# A nanobody against the helix and strand surface of a nitrogen fixation protein

The binder covers a patch where the end of a helix and the loop after it lie beside several strands and the N-terminus of the chain. This surface mixes nonpolar side chains, exposed backbone and acidic groups. It belongs to the target, a nitrogen fixation protein from Candidatus Thiodictyon syntrophicum, of which the sequence here may be one domain.

Target sequence: MKIAIATKDYTRVAGHAGQARHWLLYDSEAQGPQPVRVELPKAQVFHHWEGEGPHPLDGICAIVAGSAGEGFRRRMAKQGVELLLTGEPDADRALRSVLSGEVLPDPGFDPGMLLCRLRDLFSKH

Starting nanobody: QVQLQESGGGLVQPGGSLRLSCAASGTNFSRSIMGWYRQAPGKERELVASILSNGRTNYAESVEGRFTISRDNVKNTLYLQMNSLKPEDTAMYYCRDIIRNSWGQGTQVTVSS

Every structure and binding outcome here comes from prediction, not measurement. Residues are numbered sequentially along each chain, without an antibody numbering scheme. Each step makes one or more swaps in the incumbent, the best design so far, and is compared with it.

## CDR1 beside the target's loops

Step 1, R31V in CDR1, is predicted to impair binding greatly. The arginine only grazes target M1, G59, I60 and C61, yet with valine the nanobody can no longer be placed reliably. A short, branched side chain lacks arginine's reach and charge, but such light contacts do not explain so large a loss. R31 stays.

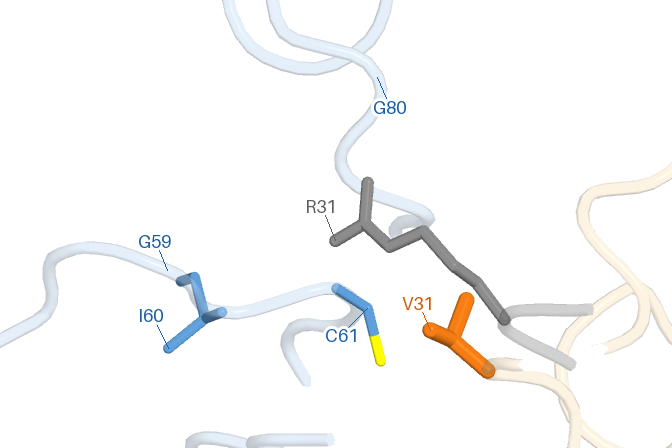
R31V near target G59, I60, C61 and G80, with the old side chain in gray, the new one in orange and target residues in blue. Dashes in these pictures mark polar contacts in a single prediction; a bond that most other predictions lack is treated as absent in the text.

## CDR3 at the end of the helix

In step 2, the CDR3 swap R96S is expected to reduce affinity sharply. R96 forms a hydrogen bond to the backbone of target G101, just past the helix, and the serine variant has no well-defined binding mode. Glycine leaves its backbone open to a partner, but serine is probably too short to reach it from here. The incumbent keeps R96.

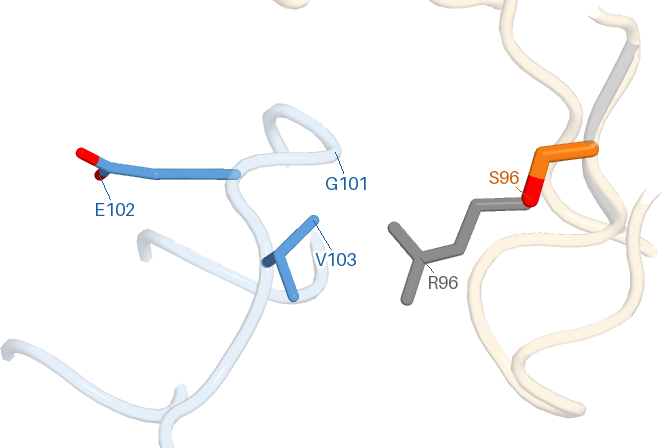
R96S laid onto the incumbent's pose, beside target G101, E102 and V103.

Step 3 makes I98Y, also in CDR3, and is far inferior by the score. Binder I98 rests against target G101, whereas tyrosine yields no trustworthy complex. Packing against a glycine brings a side chain close to the main chain, which may leave no room for a ring. The swap is dropped.

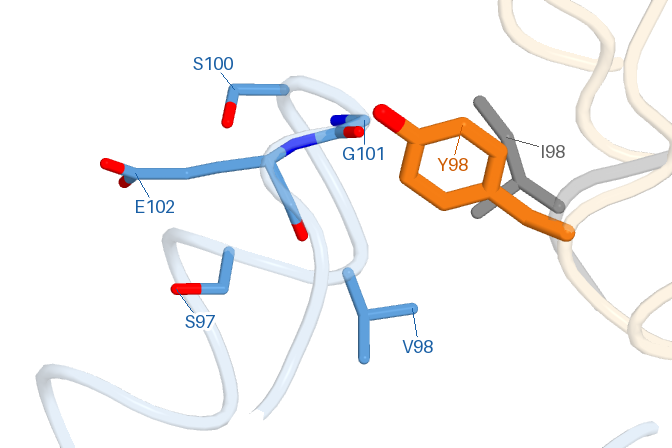
I98Y overlaid on the incumbent's pose, with target S97, V98, S100, G101 and E102.

Step 4, I98R, is predicted to be strongly deleterious. The nonpolar contact with target G101 gives way to a model too uncertain to read. Tyrosine and arginine are both larger and more polar than isoleucine, so the two results suggest a site that prefers something compact and nonpolar. I98 is retained.

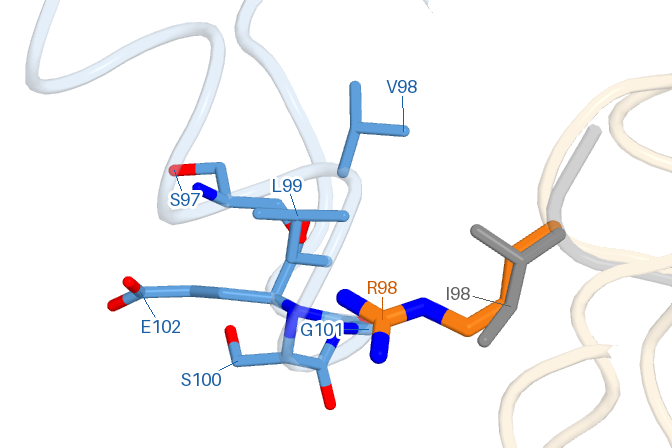
I98R laid onto the incumbent's pose, along target S97 through E102.

## CDR2 and the neighboring loops

For step 5, the CDR2 swap R56S is predicted to be neutral. The arginine brushes Y26 on a target strand, and serine makes no lasting contact. In this design the long, charged side chain appears to contribute little. With nothing gained, the incumbent stands.

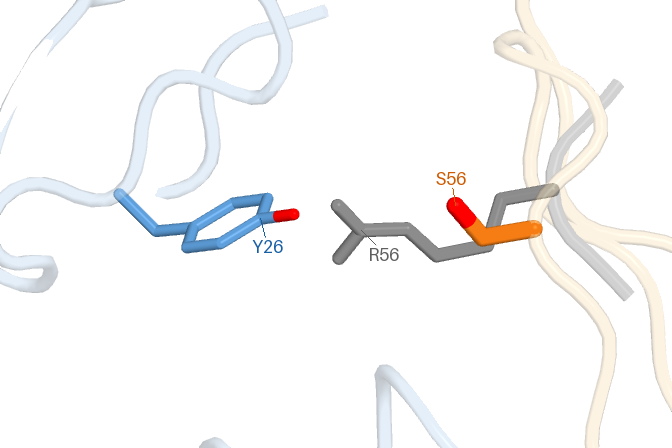
R56S beside target Y26.

Step 6 combines CDR2 and CDR3 swaps in S53W/I98L and is expected to reduce affinity greatly. Beforehand, S53 lightly touches target M1 and I98 lies against target G101; afterward, no dependable pose emerges. Tryptophan adds considerable bulk near the target's N-terminus, while leucine moves the branch point of the side chain. Either could disturb the fit, and neither is kept.

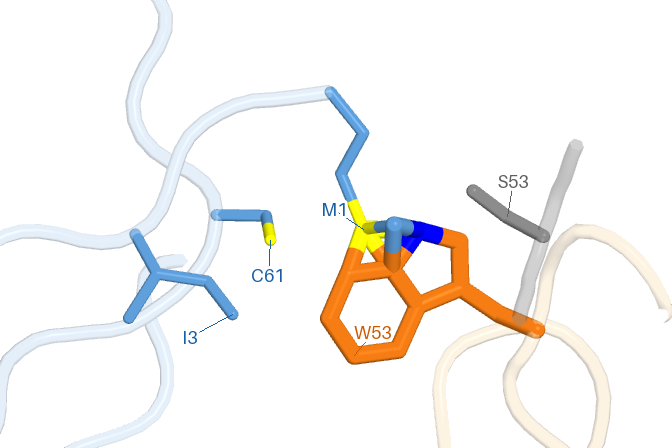
S53W near target M1, I3 and C61.

S50N, in CDR2, is step 7 and is predicted to impair binding severely. The serine forms a hydrogen bond to the backbone of target S100 at the helix end, and the variant has no settled placement. Asparagine can also make hydrogen bonds, but its larger amide may not fit the spacing that suits a hydroxyl. S50 stays.

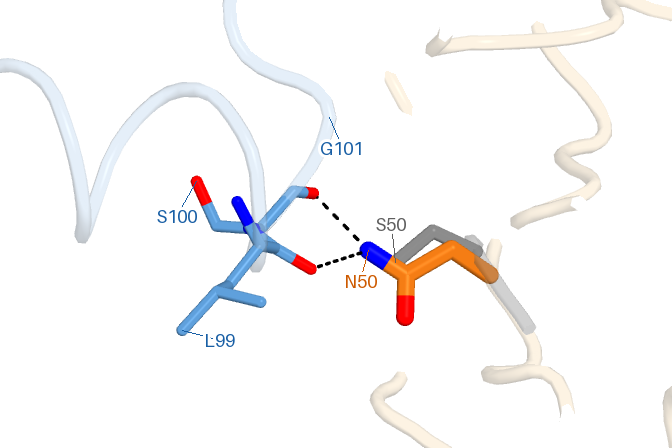
S50N beside target L99, S100 and G101.

Step 8, R31K/R100L in CDR1 and CDR3, is far inferior by the score. Binder R100 lies against E82 on a target strand and forms a salt bridge with it, while R31 only skims the nearby target loops. The variant cannot be positioned with confidence. Lysine preserves a positive charge and leucine does not, so losing the salt bridge is a plausible cause, though the pair does not isolate it. Both arginines remain.

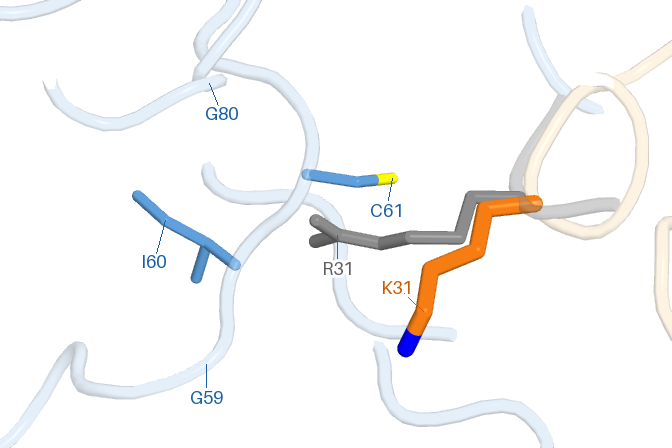
R31K overlaid on the incumbent's pose, with target G59, I60, C61 and G80.

In step 9, N54V/R100Y in CDR2 and CDR3 is predicted to be highly deleterious. N54 sits just within reach of target S28 and E29, R100 pairs with target E82, and the variant gives no reliable contacts to compare. This step also removes the charge facing E82, which strengthens the suspicion that it matters. However, valine takes away a polar group near a polar loop and may share the blame. The incumbent is unchanged.

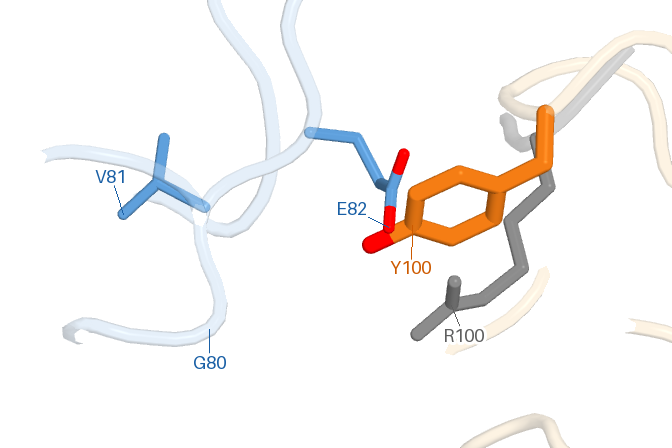
R100Y laid onto the incumbent's pose, near target G80, V81 and E82.

Step 10 introduces L52F in CDR2, and a large drop in affinity is expected. The binder's leucine nestles against L99 of the target helix, but phenylalanine leaves the complex poorly defined. Both side chains are hydrophobic, so the likely difficulty is the size and flat shape of the ring. L52 is kept.

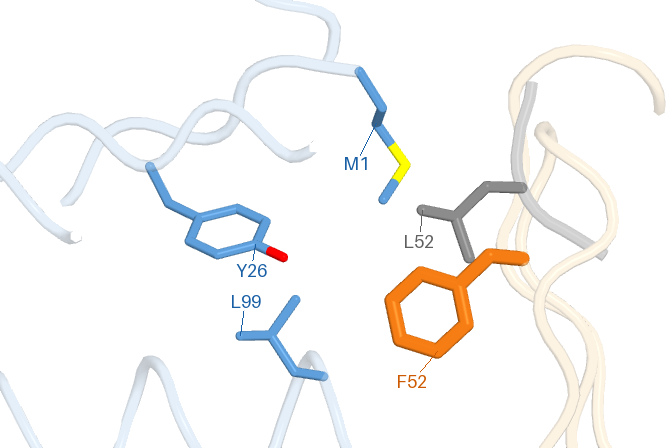
L52F among target M1, Y26 and L99.

Step 11, I33L/S53N in CDR1 and CDR2, is about level with the incumbent by the score. Leucine covers target M1, V98 and L99 just as isoleucine does. N53 trades serine's faint touch on target M1 for a hydrogen bond to target S28, and binder N54 gains one to the backbone of that residue. Exposed polar groups already bond with water, which may be why the new bonds bring no net predicted benefit. The pair is not carried forward.

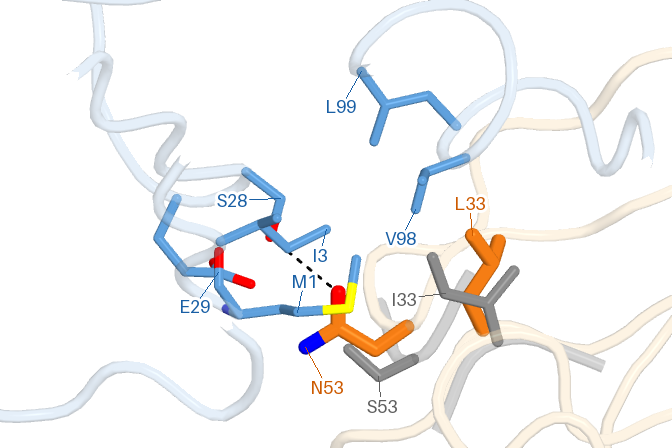
I33L/S53N with target M1, I3, S28, E29, V98 and L99.

With S50V in CDR2, step 12 is predicted to impair binding greatly. Valine has no hydroxyl to bond with the backbone of target S100, and no convincing pose is found. Together with S50N, this suggests that the position needs a side chain that is both small and able to form a hydrogen bond. Serine stays.

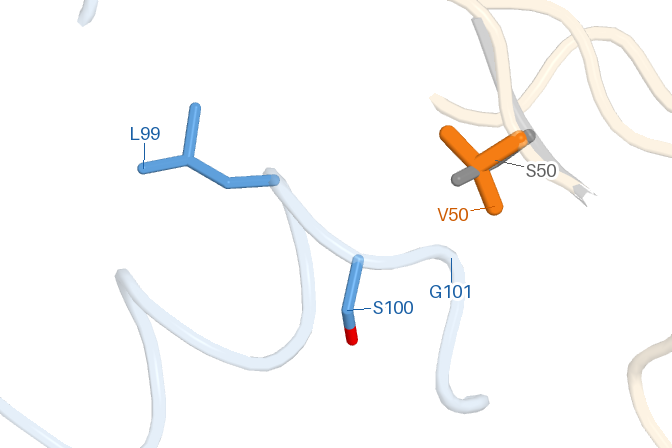
S50V overlaid on the incumbent's pose, beside target L99, S100 and G101.

## The N-terminus and adjacent strands

Step 13, S30A/S53P in CDR1 and CDR2, is predicted to improve binding. Neither serine nor alanine at binder position 30 holds a contact with the target. Proline at 53 packs against target M1, which serine only grazed. Its ring offers methionine a nonpolar surface and may also stiffen CDR2, although an indirect effect of A30 cannot be excluded. Both swaps enter the new incumbent.

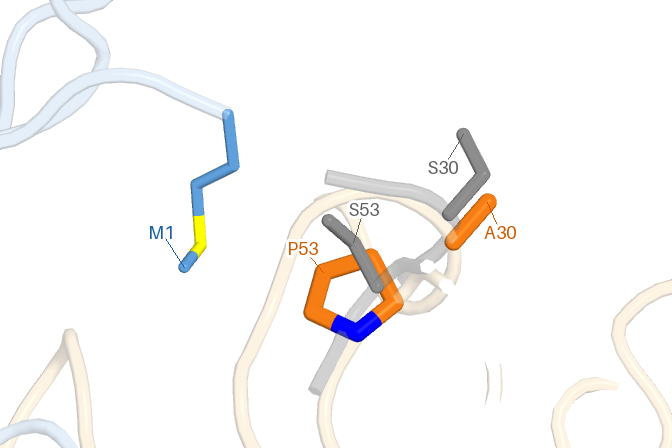
S30A/S53P, shown with target M1.

Step 14 makes I99F in CDR3 and is expected to enhance affinity greatly. Isoleucine meets target A62 and E82. Phenylalanine keeps these contacts and extends to target M1, I3, C61 and V98, apparently filling a mostly hydrophobic hollow between the strands and the helix. Elsewhere, binder R31 now rests against target C61, and binder N54 forms a hydrogen bond to target E29. Because the swap is made alone, the predicted gain can be assigned to it, and F99 is carried forward.

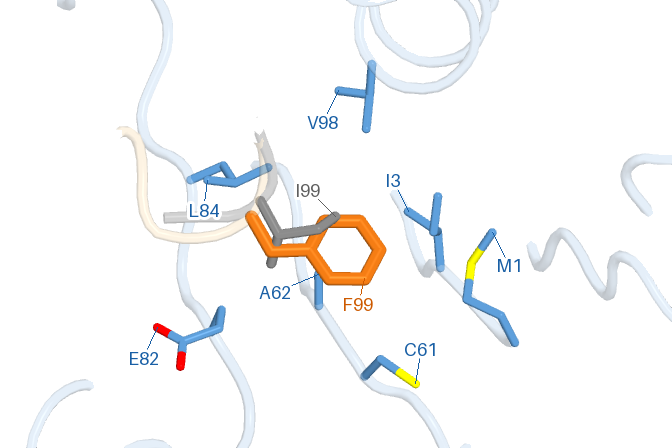
I99F among target M1, I3, C61, A62, E82, L84 and V98.

## The helix face and its flanks

In step 15, the CDR3 swap I98V is superior by the score. Isoleucine presses against target G101, whereas the smaller valine only brushes target L84, V98 and G101. Lighter contact does not by itself explain a gain. Trimming the side chain may ease crowding next to binder F99, an inference in keeping with the earlier results for tyrosine and arginine at position 98. Valine joins the incumbent.

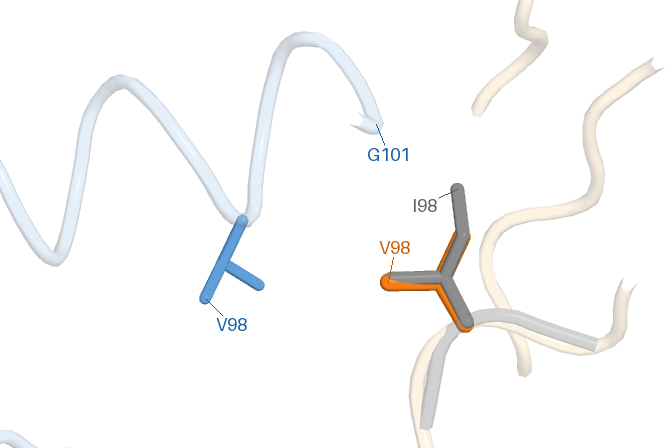
The binder swap I98V beside target V98 and G101.

Step 16, I33F/R56F in CDR1 and CDR2, is predicted to be strongly deleterious. I33 lies against target M1, V98 and L99, while F33 contacts target L99 and G101. In this incumbent R56 forms a hydrogen bond to target Y26, and F56 has no stable contact. Binder V98 gains packing against target G101, but binder F99 loses its packing against target V98. The hydrogen bonds from binder N54 to target E29 and from binder N58 to the target S100 backbone also disappear.

Such widespread changes suggest that the nanobody shifts on the surface. The ring at 33 could be responsible, but it is not tested alone. Both swaps are discarded.

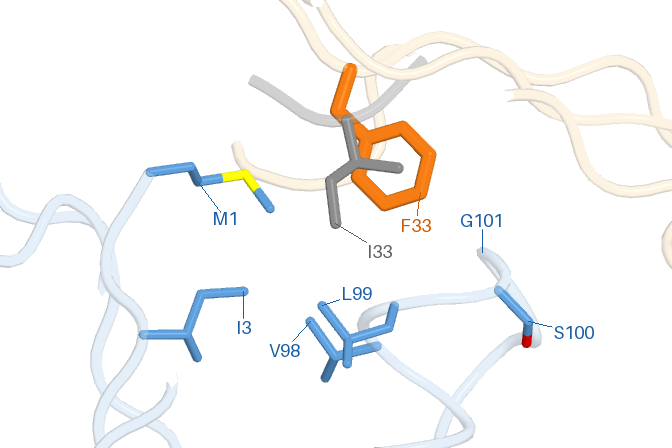
I33F with target M1, I3 and V98 through G101.

Step 17 makes L52R/F99V in CDR2 and CDR3 and is expected to reduce affinity sharply. L52 packs against target M1 and L99; arginine keeps L99 and bonds to its backbone but gives up M1. Valine at binder position 99 merely skims the hollow that phenylalanine occupies. Binder I33 loses its packing against target V98, P53 loses its packing against target M1, and N54 loses its bond to target E29.

New contacts from framework Y37 to target V103, and from binder V98 to target V98 and G101, do not compensate. Poorer cover of the nonpolar patch around target M1 is the likely cause, and both swaps could contribute. The incumbent holds.

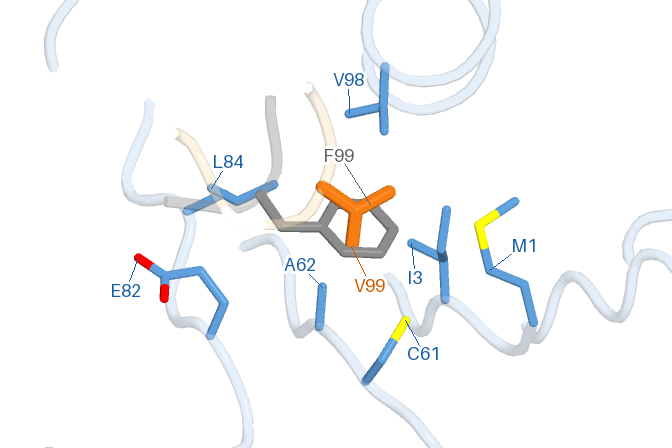
F99V among target M1, I3, C61, A62, E82, L84 and V98.

## The whole interface

The best design is the incumbent from step 15, which carries S30A/S53P/I98V/I99F and is far superior to the starting nanobody by the score. Its interface is predicted with confidence.

Final sequence: QVQLQESGGGLVQPGGSLRLSCAASGTNFARSIMGWYRQAPGKERELVASILPNGRTNYAESVEGRFTISRDNVKNTLYLQMNSLKPEDTAMYYCRDVFRNSWGQGTQVTVSS

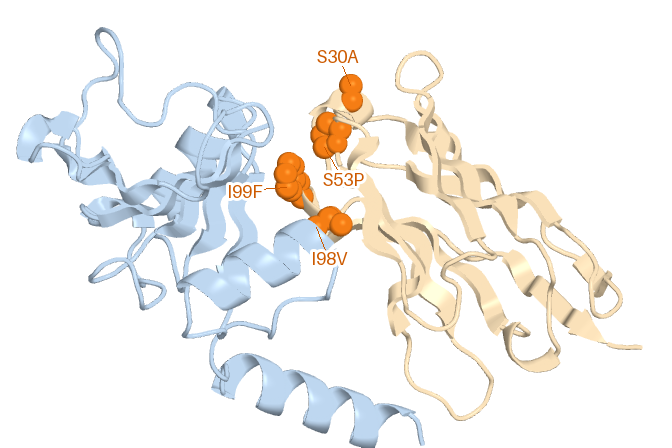
The final complex, with the target in pale blue, the binder in pale orange and the side chains of S30A/S53P/I98V/I99F as orange spheres.

The predictions favor a binder that closely covers the nonpolar patch formed by target M1, I3, A62, V98 and L99. The clearest gain comes from an aromatic ring at binder position 99. Around it they favor aliphatic side chains at 33 and 52, a compact valine at 98, and proline at 53, which is tested only together with A30.

Polar contacts border this patch. Binder S50 and N58 bond to the backbone of target S100, and Y37 and R96 to that of target G101, while framework L47 and W103 cover the loop after the helix. The predictions favor a small hydroxyl at 50 and a long hydrogen bond donor at 96. They also favor keeping arginine at 31 and, on the evidence of paired swaps, at 100 opposite target E82.

The swaps to avoid are those that enlarge binder positions 50, 52 or 98, shorten 31 or 96, or, less certainly, put a ring at 33 or remove the charge at 100. Added bulk is predicted to help where the target appears to have room for it, and extra hydrogen bonds at the rim do not guarantee better predicted binding.